# A nanobody interface on a gene transfer agent protein

The surface covered by the binder consisted mainly of helices and an adjoining acidic loop on the target, a gene transfer agent family protein from Hyphomicrobiales. The binder was a nanobody of 115 residues.

Target sequence: MMRDARIEQPFGDGIYPFRLGYGQITELQEKCDCGPMRLLSRLQSGDWKIEDVFETVRIGLIGGGMEPKEALKLAGRYVKERPPLESHPLALAIVFAGLAGAPDETVGE

Starting nanobody: QLQLVESGGGLVQAGGSMRLSCAASRNIRRYIMGWHRQAPGKQRELVAKILLDLTNYADSVKGRFTISRDNTKNTVYLQMNSLKVEDTAVYYCAAEHILRQKEYWGQGTQVTVSS

Structure prediction before any mutation:
Amino acid sequence: MMRDARIEQPFGDGIYPFRLGYGQITELQEKCDCGPMRLLSRLQSGDWKIEDVFETVRIGLIGGGMEPKEALKLAGRYVKERPPLESHPLALAIVFAGLAGAPDETVGE
Amino acid sequence: QLQLVESGGGLVQAGGSMRLSCAASRNIRRYIMGWHRQAPGKQRELVAKILLDLTNYADSVKGRFTISRDNTKNTVYLQMNSLKVEDTAVYYCAAEHILRQKEYWGQGTQVTVSS
Repeated sequence: MMRDARIEQPFGDGIYPFRLGYGQITELQEKCDCGPMRLLSRLQSGDWKIEDVFETVRIGLIGGGMEPKEALKLAGRYVKERPPLESHPLALAIVFAGLAGAPDETVGE
Repeated sequence: QLQLVESGGGLVQAGGSMRLSCAASRNIRRYIMGWHRQAPGKQRELVAKILLDLTNYADSVKGRFTISRDNTKNTVYLQMNSLKVEDTAVYYCAAEHILRQKEYWGQGTQVTVSS
């Protein structure tokens, strides 16, 4: 699978797939009240809101295949109930991958 | 793994302009690329960073410095205009891998702004 938006990353109690397909990006835009490029900008610049991190992780889990209720519970436990800075790097990576493809290290690229 | 080589530094009069280049040994698309500087006796500070086309600047250089990149050459630039004596420092190119959060640094290039 080349250039897929899917990434597998440690989160909470395990390793999970995250993916922002078109439907996930649409929902994320609605939840964060901005386009995905603006969201990436907020995450990079430090102007992000805690909802930017939470919704990115939750919706990313759903796009990666997790059931919505399970994603809500997992993101609640490991994002809402913990310092948001712990999940900020994951949120940045999820949005980046959704816009630009998975950031894998490829020789010669 | 990733190697970064800065060039373009030197001596310039206050009010002048200078362009720094940072050549990377591999594709830079998946990295947060940045410029940092360290004046004598001071801590290294962020000057500018870029991810895709998204740029961020330190307040002290905003409006005077521009970071850009050329993905076909795996090169990042720092255009420095309206230079001040307080911009005198060693300028370092840095790269941070977005997933692994590993940092790579260049050797630095000296910029000296004379009055």

All structures were computed, and every statement about binding is a prediction from those models, not a measurement. Residues are numbered sequentially along each chain, without an antibody scheme. Each mutant was built on the running best, initially the starting nanobody, and compared with it.

## CDR contacts around target Q44 and E105

The likely effect of I32Y, T55P and N56D together was predicted to be weaker binding. Binder N56 had hydrogen-bonded to target Q44 and rested against S45, while binder I32 only grazed the target and T55 made no lasting contact. The mutant could not be placed reliably, and no single mutation could be blamed.

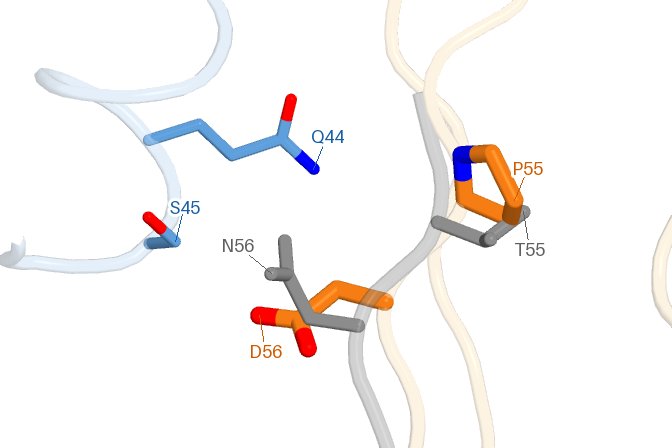
N56D and T55P near target Q44 and S45, with old side chains in gray, new ones in orange and target residues in blue. Throughout, dashed lines are the polar contacts of just the one model drawn; some don't hold up in repeat predictions, and the text doesn't count them.

Versus the running best, H97M was predicted to bind worse. The CDR3 histidine had only brushed target E105, and the methionine mutant had no dependable position on the target, so the contacts did not explain the loss.

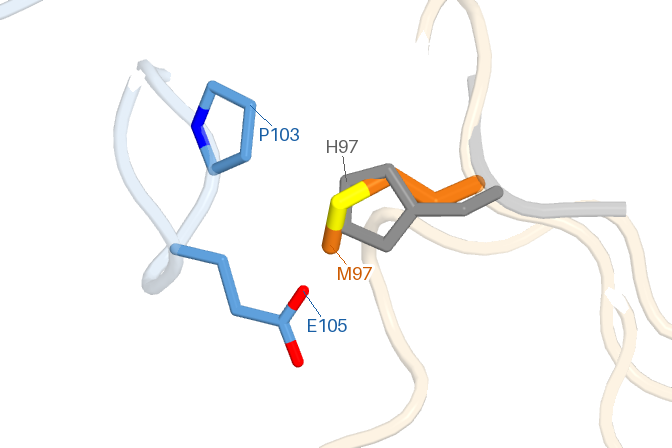
H97M beside target P103 and E105.

Predicted affinity decreased following Y31N, L54Y and R100H. Binder L54 had lain against target M37, L40 and S41, and binder R100 had formed a salt bridge with target E105; Y31 had no regular partner. A bulkier ring at 54 or the lost charge at 100 may have mattered, but no credible complex emerged to distinguish them.

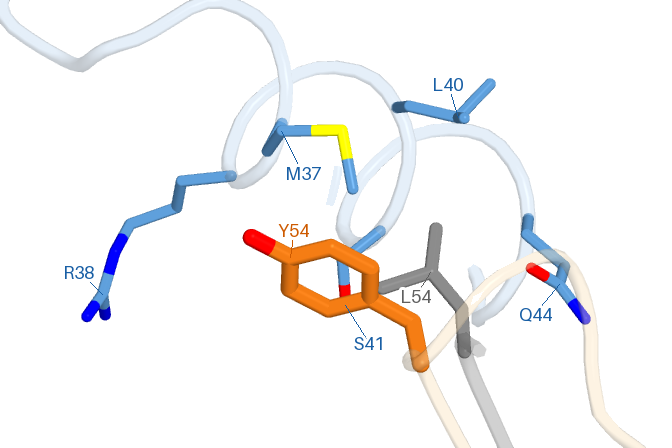
L54Y among target M37, R38, L40, S41 and Q44.

When I32N was introduced, modelled binding improved. The CDR1 isoleucine had made only glancing contact with target Q44 and L92, whereas asparagine hydrogen-bonded to Q44. An amide can both donate and accept hydrogen bonds, which probably made it a better partner for the glutamine. I32N was carried forward.

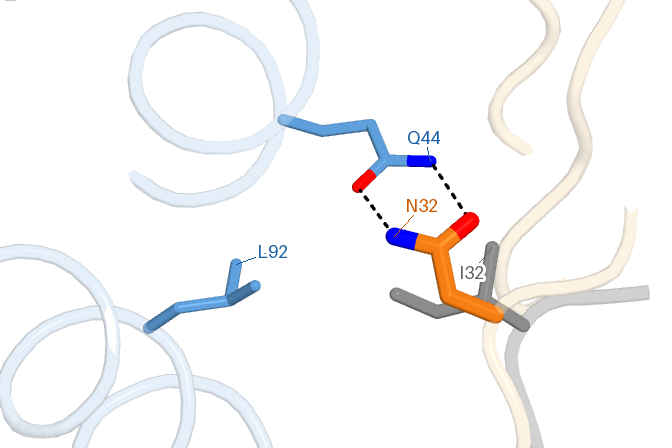
I32N beside target Q44 and L92.

## CDR2 and the helical face

L51H tended to worsen predicted binding greatly. The leucine had packed against target Q44 and F96, and the mutant yielded no trustworthy binding mode. A flat, polar imidazole was presumably a poor substitute for an aliphatic side chain against the phenyl ring.

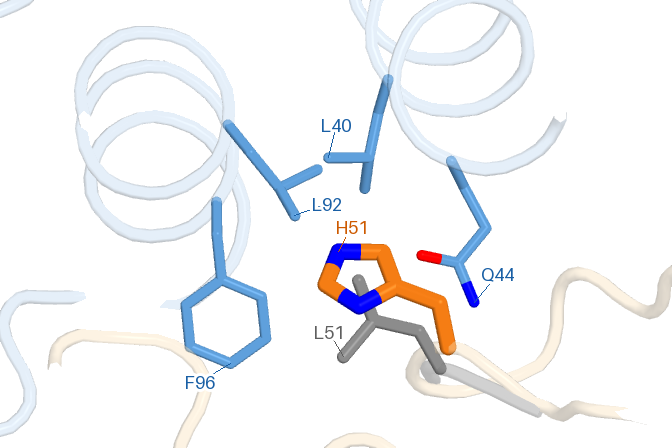
L51H, laid onto the earlier design's pose, with target L40, Q44, L92 and F96.

The predicted effect of I50W was much weaker binding. Binder I50 had scarcely reached target Q44, so lost contact hardly accounted for the result. Tryptophan may have disturbed CDR2 itself, although the mutant complex was too uncertain to show this.

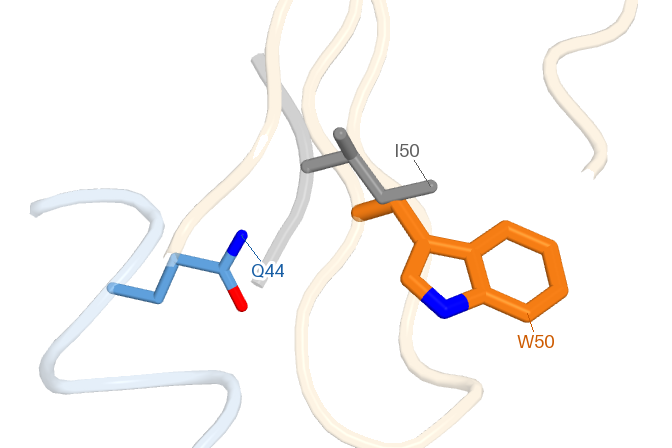
I50W near target Q44.

Versus the running best, the R29A, L52F and I98T mutant was predicted to bind far worse. Binder F52 kept the leucine's contacts with target F96 and A100 and added L40, while binder L99 gained contacts with target Q9 and A93. However, threonine at 98 loosened the packing on target A93, and alanine at 29 lost a faint contact with target F96. The added contacts evidently did not compensate, though the responsible mutation was not isolated.

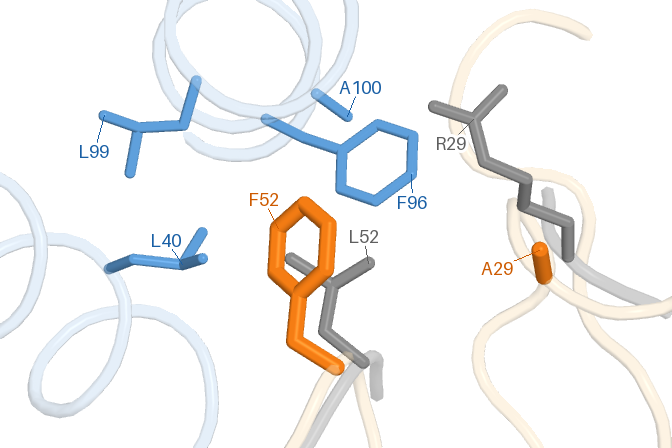
L52F and R29A with target L40, F96, L99 and A100.

## CDR1 and the acidic loop

Predicted affinity increased following R30S. Arginine had packed against target P103 and hydrogen-bonded to its backbone; serine lay against both P103 and D104 and bonded to the D104 backbone. The neighbouring binder R29 gained hydrogen bonds to the backbone of target G101 and A102, despite approaching the like-charged target R3. The smaller side chain probably let CDR1 settle closer to the loop. R30S joined I32N in the running best.

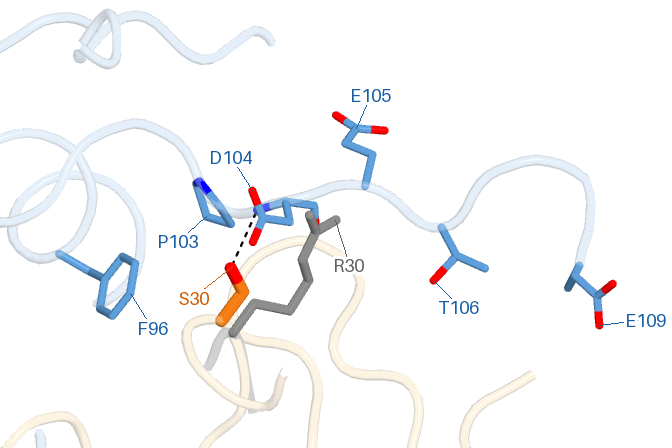
R30S with target F96 and loop residues including P103, D104 and E105.

When S30E was introduced, modelled binding was weakened. Glutamate preserved the serine's contacts but placed a negative charge beside target D104. Binder R29 also lost its bonds to target G101 and A102, suggesting that repulsion or added length had unsettled the fit along the loop.

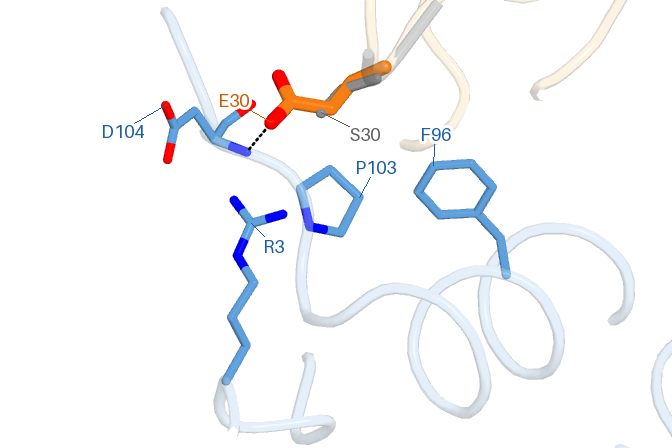
S30E with target R3, F96, P103 and D104.

## CDR2 along target M37 to S45

L54P tended to leave predicted binding alone. Proline gave up the leucine's packing on target M37, L40 and S41, but binder L52 took over M37 and L40, and binder L51 reached target L92. The neighbouring leucines apparently made up the difference. The running best retained L54.

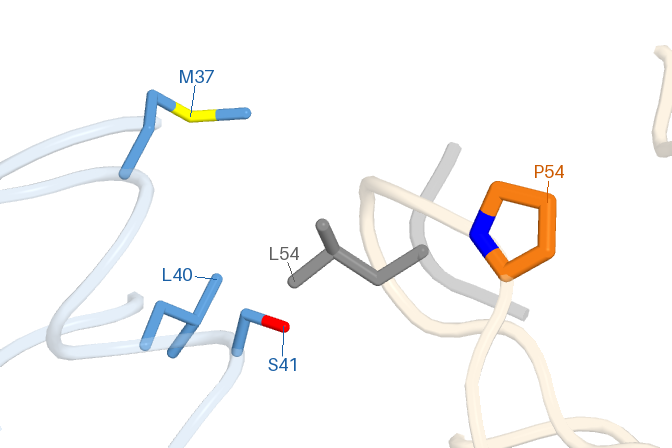
L54P beside target M37, L40 and S41.

The predicted effect of T55P, N56D and E96L together was stronger binding. Binder residue 56 rested against target S45 before and after, and binder positions 55 and 96 had no persistent target contact. Binder L51 shifted from target Q44 to L92, a better hydrophobic match, but the contacts otherwise explained little. All three mutations were kept. T55P and N56D had fared worse alongside I32Y, but the background had also changed, so E96L could not be credited alone.

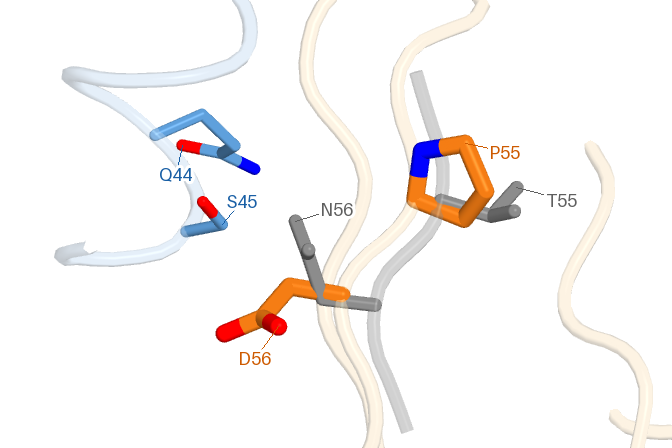
N56D and T55P near target Q44 and S45.

## The CDRs around target F96 and P103

Versus the running best, the reversion S30R was predicted to bind worse. Arginine still packed against target P103, but lost the bond to the D104 backbone and approached the positive target R3. Binder H97 also lost its bond to that backbone. The preference for serine thus held in a second background.

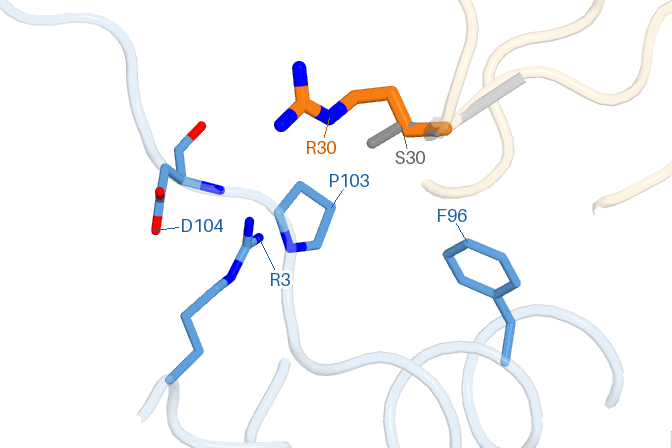
S30R with target R3, F96, P103 and D104.

Predicted affinity decreased sharply following I98F. Isoleucine had spanned target F96 and P103, linking helix and loop, whereas phenylalanine lay against the helical A93 and F96. Binder S30 and H97 both lost their bonds to the target D104 backbone, so the larger ring may have displaced the loop.

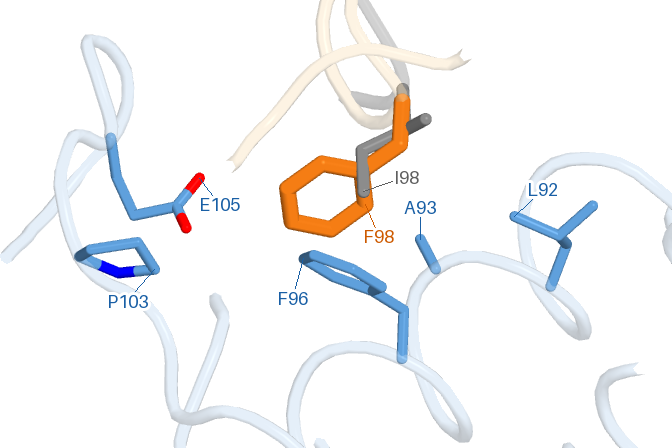
I98F among target L92, A93, F96, P103 and E105.

When N32E, I50N and Q101Y were introduced, modelled binding was weakened. Glutamate at 32 lost the hydrogen bond to target Q44. Binder residue 50 remained at the margin of Q44, and tyrosine at 101 packed against target P89 as glutamine had. The lost bond was the most visible explanation, although it was not tested separately.

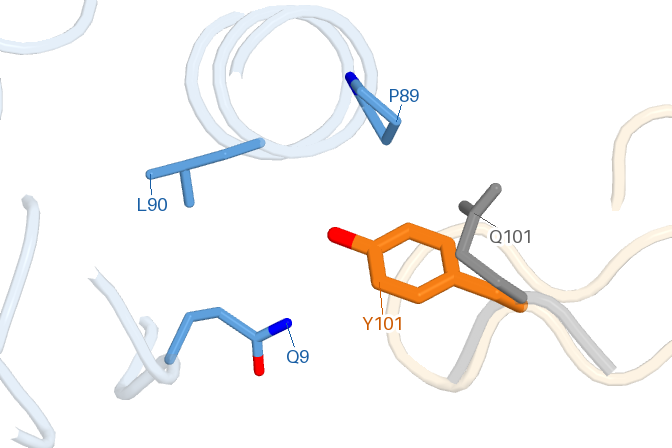
Q101Y with target Q9, P89 and L90.

The combination of S30M, D53Y and I98L tended to worsen predicted binding severely. Methionine lay against target F96 and A102 without bonding to D104, and leucine at 98 exchanged target P103 for L92. Binder H97 and L99 also lost loop contacts. Tyrosine at 53 packed more fully on target M37, but this apparently could not offset the looser hold on the loop.

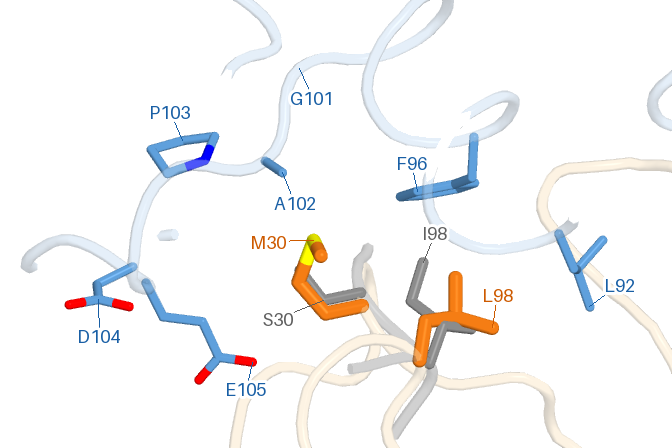
S30M and I98L with target L92, F96 and the loop from G101 to E105.

The expected effect of S30Y, L54P and I98L was much weaker binding. The replaced S30 and I98 had both contacted target P103, and binder L54 had covered target M37, L40 and S41 while bonding through its backbone to Q44. No reliable complex was obtained. The earlier neutrality of L54P cast suspicion on the other two mutations, although that result came from a different background.

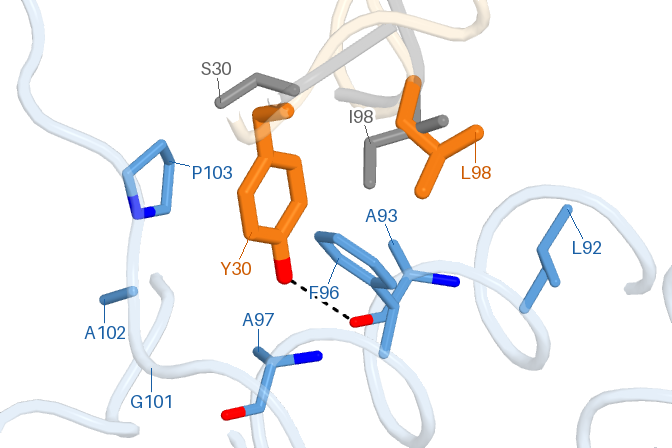
S30Y and I98L with target residues including L92, F96, A102 and P103.

Versus the running best, the R29F, I50T and L52I mutant was expected to bind worse. Binder R29 had hydrogen-bonded to the backbone of target A100, G101 and A102 and formed a salt bridge with D104; phenylalanine offered only packing on F96 and A100. Isoleucine at 52 lost target A100, and position 50 stayed marginal. Losing the arginine's polar network was a plausible cause, though not an isolated one.

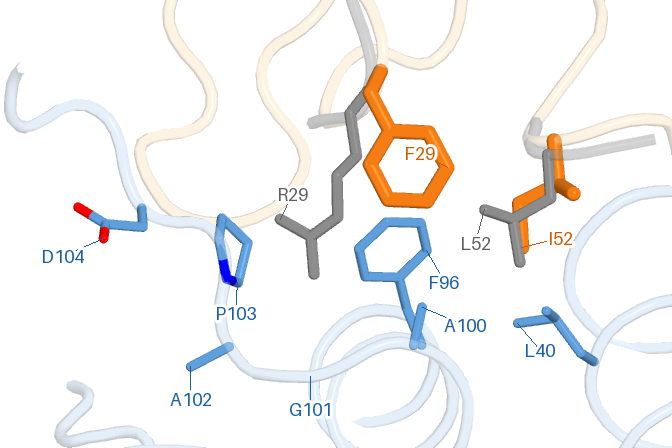
R29F and L52I with target L40, F96 and A100 to D104.

Predicted affinity was maintained following L99F. Leucine had contacted target I7, Q9, P103 and E105, with a backbone hydrogen bond to Q9. Phenylalanine kept I7 and P103 and turned toward target A93, F96 and A97, while binder S30 and H97 lost their bonds to target D104. New hydrophobic packing seemingly balanced the polar losses, and leucine was retained.

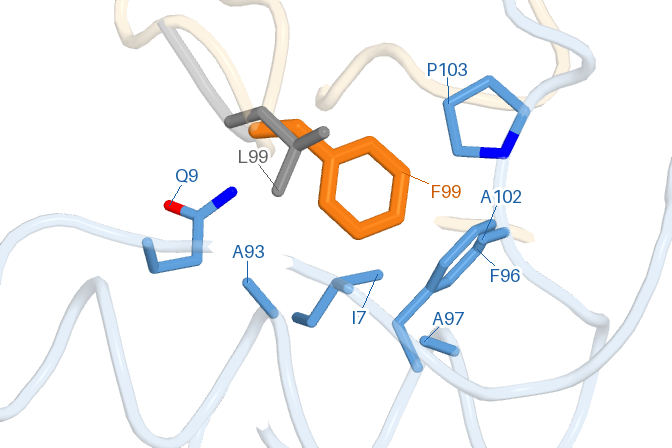
L99F among target I7, Q9, A93, F96, A97, A102 and P103.

When L51A was introduced, modelled binding was greatly weakened. Leucine had packed against target L92 and F96, whereas alanine merely skimmed Q44. Together with L51H, this suggested that the position needed both nonpolar character and enough length to reach the helix.

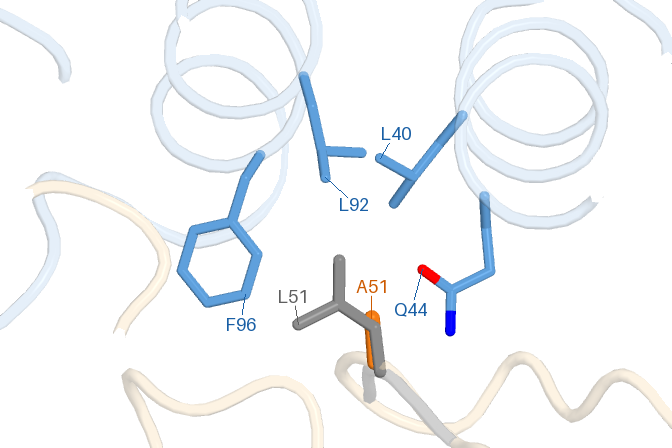
L51A with target L40, Q44, L92 and F96.

## The interface as a whole

The best design overall carried R30S, I32N, T55P, N56D and E96L. It was predicted to bind far better than the starting nanobody, and its interface was modelled with confidence.

Final nanobody: QLQLVESGGGLVQAGGSMRLSCAASRNIRSYNMGWHRQAPGKQRELVAKILLDLPDYADSVKGRFTISRDNTKNTVYLQMNSLKVEDTAVYYCAALHILRQKEYWGQGTQVTVSS

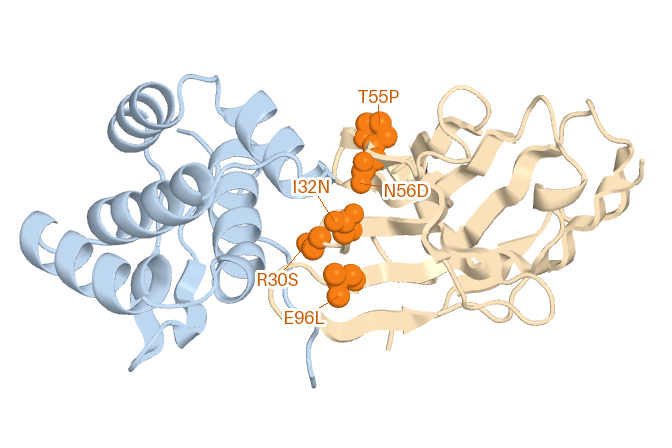
The final complex, with the target in pale blue, the binder in pale orange and side chains that differ from the start as orange spheres.

The predictions favored an aliphatic centre around target F96, supplied by binder L51, L52 and I98. Single mutants gave the clearest support to leucine at 51, which also reached target L92, and isoleucine at 98, which bridged to target P103. Binder positions 54 and 99 were more forgiving, accepting proline and phenylalanine respectively without predicted gain or loss.

Around this centre, the models favored polar side chains matched to the target's backbone and amides. Serine at 30 and histidine at 97 bonded to the target D104 backbone, arginine at 29 engaged the loop's backbone and charge, and asparagine at 32 paired with target Q44. Binder K49 also held Q44, and binder R100 and Y104 met target E109, though none of these three was varied alone.

The predictions argued against long or charged residues at binder position 30, a small or polar one at 51, large aromatic rings at 50 or 98, and methionine at 97. Extra packing on the helices brought no predicted benefit in any mutant that also gave up hydrogen bonds to the acidic loop.